A tryptophan on a loop marked one edge of the binding site on the target, a histidine triad nucleotide-binding protein from Chloroflexota. The site also included two histidines, several polar loop residues and a helix bearing small hydrophobic side chains.

The target sequence was: MTKTSCILCEVAHGRAPGKIHYEDNDIAVFDNVLDWAPIMILFVPKEHISQKQLWQNKDLFHKISTLAVDIGNDICPDGFRLLSNFGSDGLQTQDHAHLHLLGGKRLGFYLNF

The starting minibinder, 63 residues long, was: SFFKKLGFTEEDIEAAKEFAREQGFTEEDISNTPILQSLAISYFMEKGDKEKAFLLYTNPAIQ

Here is the predicted structure of the unmutated complex.
């Protein structure tokens, strides 16, 4: 199921602009709009599902996480960070599930509290 | 501002901020340009204004 008011749905299905790095029937991988690191890409299930639904789907989450590590090792050989934001305190801004890959520079410590 | 450079009006910017507040984001969050950009994209997508949403999506915020 897709949702036309969801930017990630539209990019993942080629109905919005986005640079697609990888695509299959289940997953689209494309550039993040954020630029605080030289490499910022998103791993997005094509179906409009929540972060919880993705992380509870054994086969899909294994596929996405494995792909993210493989791509990360290839394009960020000195290291990278994988993360997902959950809920308001996690600063989740898009309901559609997505995994972030960040790299291409020394990323710094975690967060400033 | 980043939004003004792309041609967004004060009305557009304020509406996106109000949308962000309705979603539970703080004024500190809203003052963070990348956070507001992501929420503004969602606002314009919900409003059906894909031209503004796509403009934001293709123009990364400058830190």

Every structure and binding outcome described here was predicted by computer, and none was measured. Each mutant was compared with the template, meaning the best design so far, and its swaps were carried forward only if it became the new template. Swaps always refer to the binder, and the residues they contacted belong to the target.

The first mutant combined L39T and Y57D. Leu39 had rested on target Thr93, while Tyr57 had packed against Ile7, Val11 and Val33 and hydrogen-bonded to the Asp31 backbone. The model said the pair greatly weakened the interface, and it found no reliable pose. A charge facing hydrophobic residues was probably costly, though either swap could have contributed.

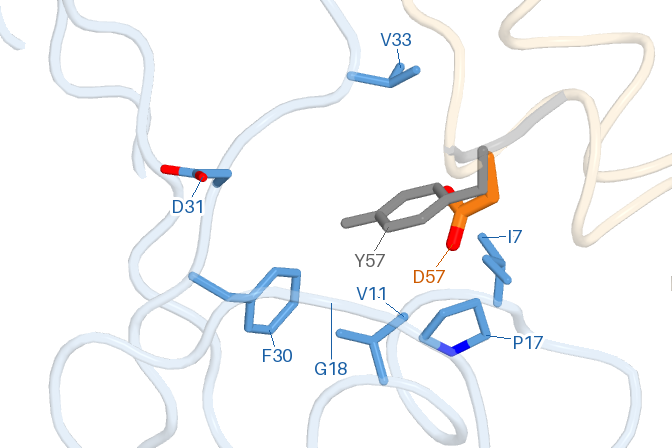
Y57D is overlaid on the earlier pose near target Ile7, Val11 and Val33, with the old side chain gray, the new one orange and target residues blue. In every panel, a dashed line is a polar contact in that particular model; the text goes by what most predictions agree on, which may be fewer bonds.

E46Q and Y57A changed the same tyrosine along with Glu46, which had hydrogen-bonded to target Ser5. Relative to the template, they seemed to strongly disfavor predicted complex formation. The binder could not be placed with confidence. Alanine added no charge, so losing the ring may have been damaging in itself, although E46Q confounded that reading.

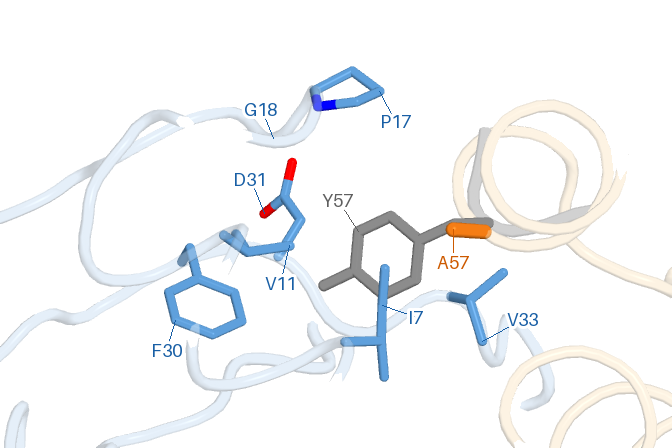
Y57A is overlaid on the earlier pose beside target Ile7, Val11 and Asp31.

Next came M45F with L56M. Met45 had lain against target Ser5 and Ile7, and Leu56 had only grazed Val33. This mutant was predicted to be a worse binder than the template. Its pose was uncertain, leaving no contacts to explain the result.

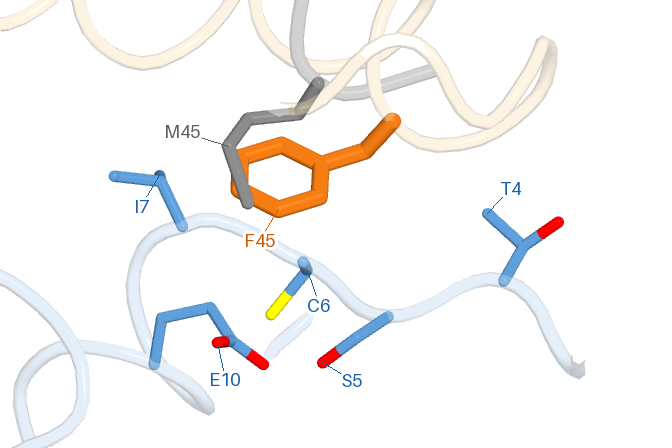
M45F is shown with target Ser5, Cys6 and Ile7.

Y57W alone replaced the tyrosine that had contacted target Ile7, Val11, Asp31 and Val33. Its effect on computed binding was favorable, and the mutant became the template. Trp57 kept the hydrophobic partners, added Leu8 and Phe30, and hydrogen-bonded to the backbone of Pro17 instead of Asp31. The larger indole probably filled this nonpolar patch better while still offering a hydrogen-bond donor.

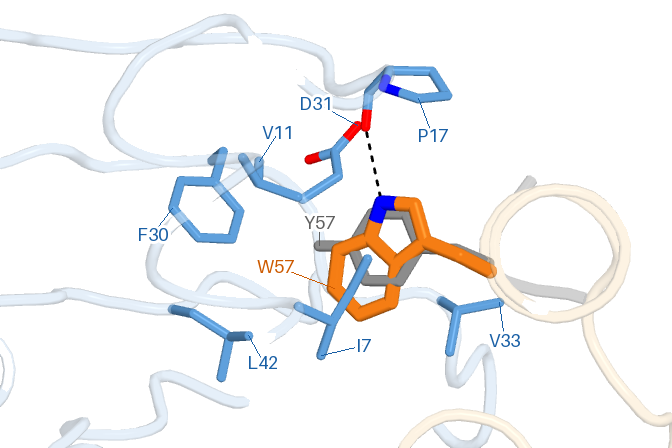
Y57W is shown among target Ile7, Val11, Pro17 and Phe30.

E46P replaced a glutamate in the binder's fourth helix that now formed a salt bridge with target Lys3 besides its hydrogen bond to Ser5. The model indicated a much weaker interface. Pro46 still touched Ser5 but made neither polar interaction. Lacking a backbone NH, proline may also have disturbed the helix.

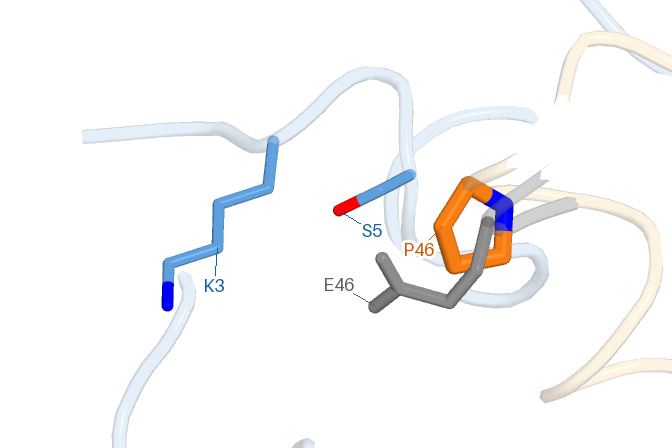
E46P is shown beside target Lys3 and Ser5.

M45I altered the neighboring methionine, then packed against target Ser5, Ile7 and Glu10. The swap seemed to disfavor the modelled complex. Ile45 touched Ser5, Cys6 and Ile7, and binder Glu46 lost its hydrogen bond to Ser5. A side chain branched close to the backbone perhaps fitted less easily than flexible methionine.

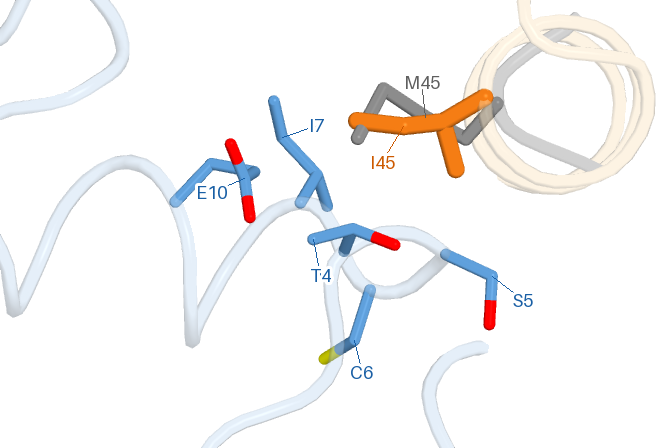
M45I is shown with target Ser5, Ile7 and Glu10.

N59D changed an asparagine in the fifth helix that had only brushed target Val33. The mutant was expected to bind less well than the template. Aspartate made the same marginal contact, so the contacts did not explain the loss.

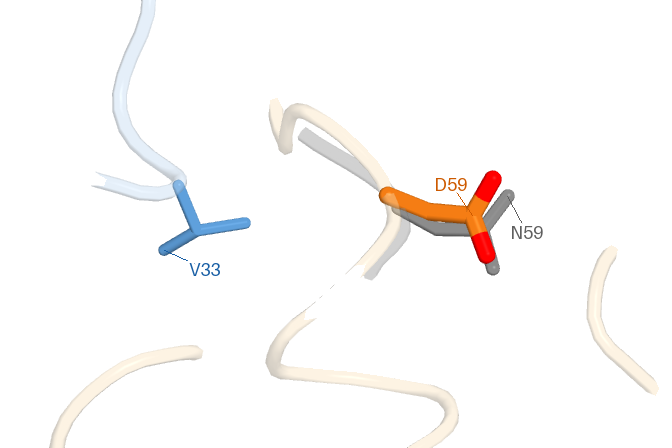
N59D is shown near target Val33.

S42N and P60T were made together. Ser42 had hydrogen-bonded to target Gln94, and Pro60, in the binder's tail, had packed against Asp35. Their effect on predicted binding was favorable, and both entered the template. Asn42 bonded to Gln94 and the Thr93 backbone, while Thr60 skimmed Asn32 and Val33. Binder Ala61 and Ile62 gained packing, although binder Phe25 and Ser38 lost contacts. The longer amide, a freer tail, or both may have helped.

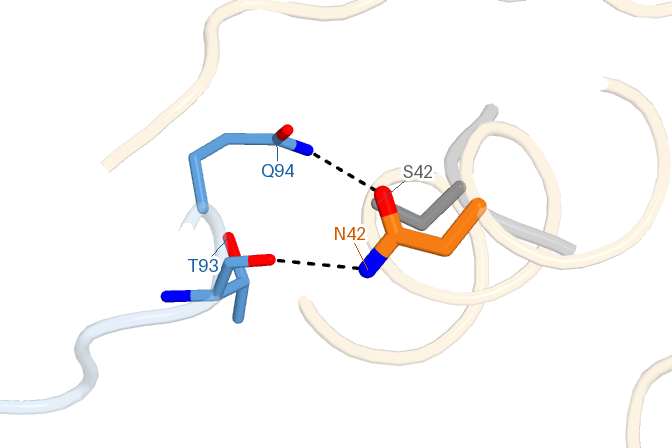
S42N is shown with target Thr93 and Gln94.

S38N was paired with Q63L. Ser38 had leaned on target Thr93, and the terminal Gln63 had made backbone hydrogen bonds to Asn85, His98 and His100. The model said the pair strengthened the interface, and both were kept. Asn38 added a hydrogen bond to Thr93. Leu63 retained the histidine bonds and packed against Trp36, the loop tryptophan, and Leu91. Covering these nonpolar side chains plausibly helped, but the credit could not be divided between the swaps.

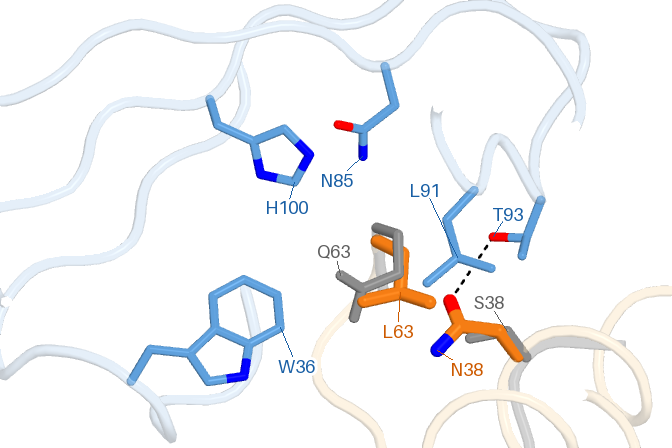
Q63L and S38N are shown with target Trp36, Leu91 and Thr93.

I62P changed a tail residue that had packed against target Leu42 and bonded through its backbone to Asn32. Relative to the template, it seemed to strongly disfavor computed complex formation. Pro62 touched Leu42, Gln94 and His98, but the Asn32 bond vanished and binder Ala61 left target Trp36. Proline's rigid ring and missing NH probably forced the tail to rearrange.

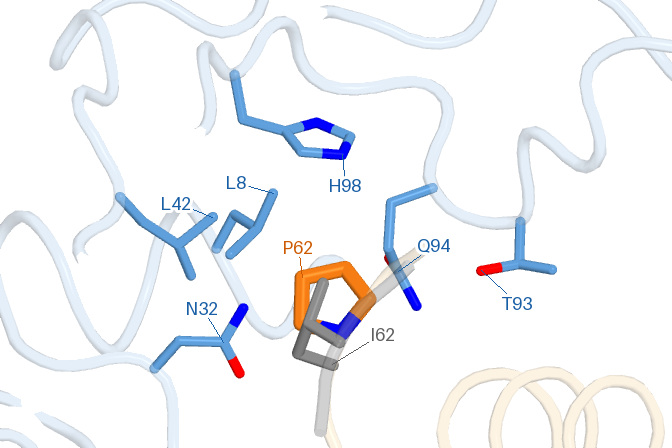
I62P is shown among target Asn32, Leu42, Gln94 and His98.

I41E and I62A replaced two isoleucines, the first resting on target Ile7 and the second contacting Leu42 and Asn32. The mutant was predicted to be a poorer binder. Glu41 still met Ile7, Ala62 kept the Asn32 bond but lost Leu42, and binder Asn38 lost its hydrogen bond to Thr93. Reduced hydrophobic packing at either position could have been responsible.

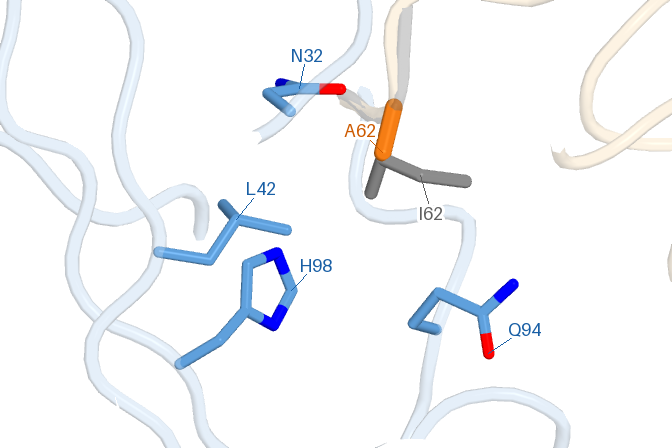
I62A is shown with target Asn32 and Leu42.

N38Q came with W57V. Asn38 had hydrogen-bonded to target Thr93, while Trp57 had covered Ile7, Val11 and Phe30 and bonded to the Pro17 backbone. The effect on modelled binding was severely detrimental. Gln38 touched Thr93 without the bond, and Val57 reached only Ile7. Valine was probably too small for the patch, and glutamine may have placed its amide poorly.

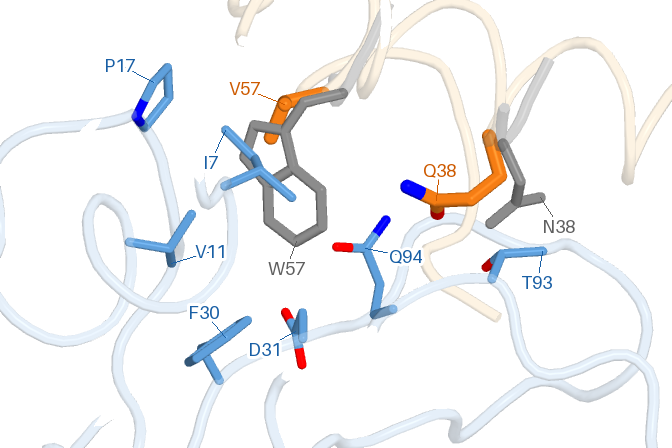
W57V and N38Q are shown with target Ile7, Phe30 and Thr93.

M45L and L63Q followed. Met45 had lain along target Ser5, Cys6 and Ile7, and Leu63 against Trp36 and Leu91. According to the model, the interface was greatly weakened. Leu45 kept the same partners. Gln63 retained Trp36 but lost Leu91, and its backbone traded His98 for Asn85. That hinted at the polar terminal side chain as a cause, without clearing M45L.

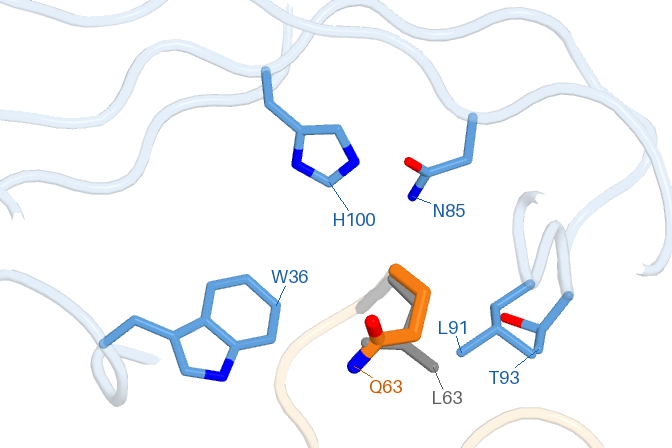
L63Q is shown with target Trp36, Asn85 and Leu91.

I41G and L63W removed a side chain that had touched target Ile7 and enlarged the one against Trp36 and Leu91. Together they appeared to disfavor the predicted complex heavily. No trustworthy pose emerged. Glycine may have loosened the helix, or tryptophan may have crowded the tail's site.

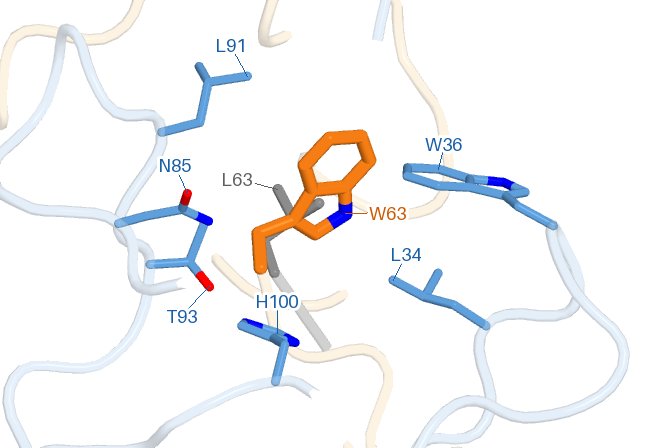
L63W is shown near target Trp36, Leu91 and His100.

L63R alone replaced the leucine that had packed against target Trp36 and Leu91, with backbone bonds to His98 and His100. The mutant was computed to be a worse binder than the template. Arg63 gave up all those contacts for a salt bridge with Asp35, which apparently did not repay the loss.

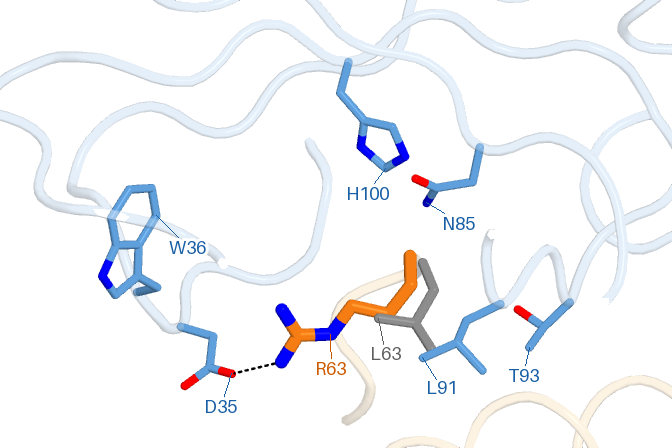
L63R is shown with target Asp35, Trp36 and Leu91.

M45L was then combined with W57F. Met45 had touched target Ser5, Cys6 and Ile7, and Trp57 had engaged Ile7, Val11, Pro17 and Phe30. The predicted effect on binding was detrimental. Leu45 again kept its partners, but Phe57 held only Ile7 and Val11. A smaller ring with no hydrogen-bond donor was a plausible cause, though this mutant did not isolate it.

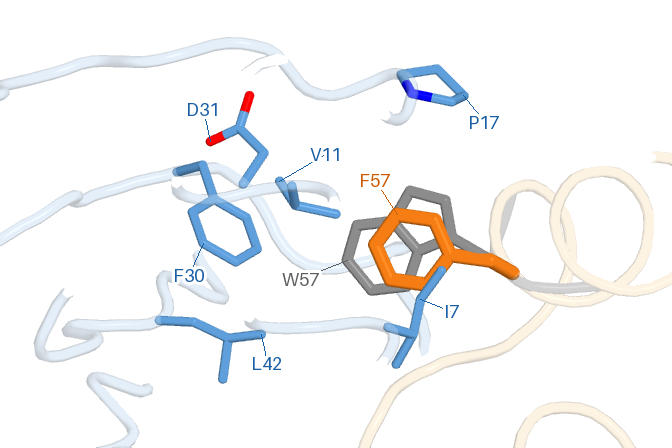
W57F is shown among target Ile7, Val11, Pro17 and Phe30.

T60V exchanged a hydroxyl for a methyl on a residue that had scarcely reached target Asn32 and Val33. The model left the interface essentially intact, and the template kept threonine. Val60 made the same glancing contacts, suggesting that the hydroxyl contributed little.

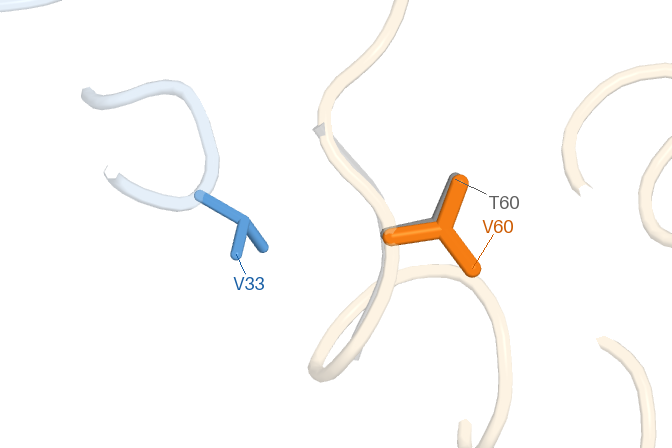
T60V is shown beside target Val33.

M45F and L63N changed the methionine on target Ser5, Cys6 and Ile7 and the leucine on Trp36 and Leu91. They seemed to strongly disfavor complex formation in the prediction. Phe45 additionally reached Glu10, but binder Glu46 lost its Ser5 bond. Asn63 bonded to the Leu91 backbone while losing the packing and the His100 bond. The new contacts apparently could not replace the old ones, and either swap may have been at fault.

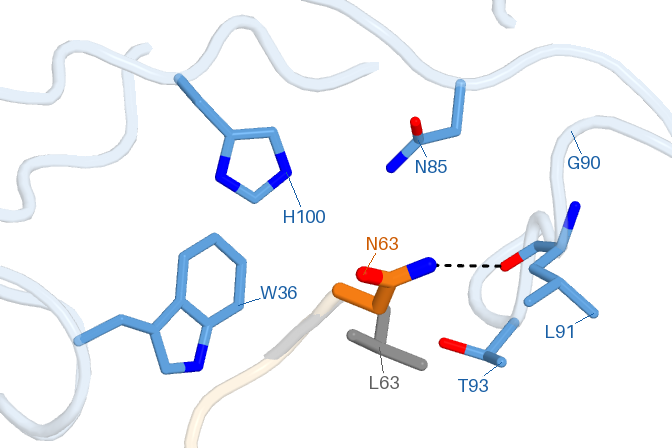
L63N is shown with target Trp36, Leu91 and His100.

L63I put an isomer in place of the leucine that had rested on target Trp36 and Leu91. The mutant was predicted to bind about as well as the template, which stayed unchanged. Ile63 kept both packing partners and the backbone bond to His98, though not to His100. Nonpolar character and size seemed to matter more here than exact branching.

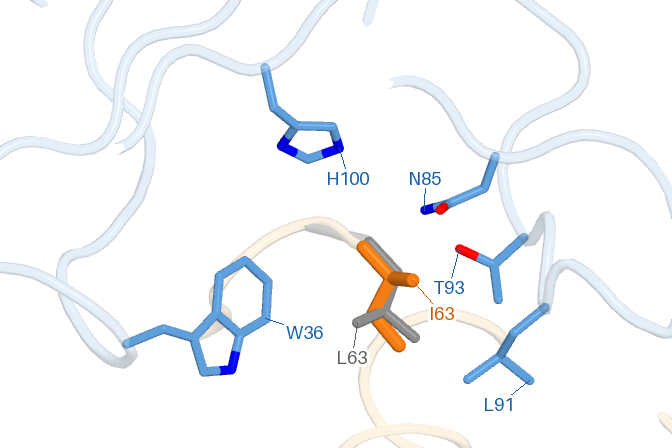
L63I is shown with target Trp36, Leu91 and His100.

The best design overall carried S38N, S42N, Y57W, P60T and Q63L. It was predicted to bind far better than the starting design, with a confidently modelled interface.

Its sequence was: SFFKKLGFTEEDIEAAKEFAREQGFTEEDISNTPILQNLAINYFMEKGDKEKAFLLWTNTAIL

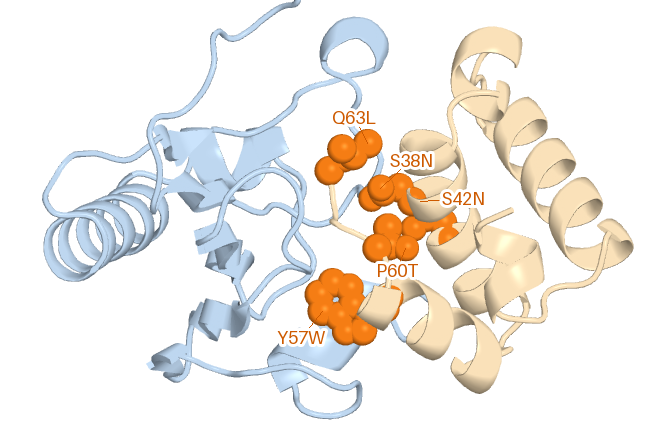
The final complex is shown with the target pale blue, the binder pale orange and side chains that differ from the start as orange spheres.

Taken together, the predictions favored two hydrophobic anchors. One was tryptophan at binder position 57, covering target Ile7, Val11 and Phe30 and bonding to the Pro17 backbone. The other was leucine or isoleucine at position 63, against target Trp36 and Leu91. Binder Ile41, Met45 and Phe54 added packing around target Ile7, and binder Ile62 held the tail to target Leu42 and Asn32. The favored polar contacts ran from binder Asn38 and Asn42 to the target's Thr93 and Gln94 loop, and from binder Glu46 and Lys50 to target Ser5 and Glu10, respectively.

Position 60 tolerated threonine or valine, but the predictions argued against proline at 46 or 62, isoleucine at 45, aspartate at 59 and arginine at 63. On the weaker evidence of paired swaps, they also disfavored giving up Ile41, putting leucine or phenylalanine at 45, shrinking the side chain at 57, and ending the binder with a polar or very bulky residue.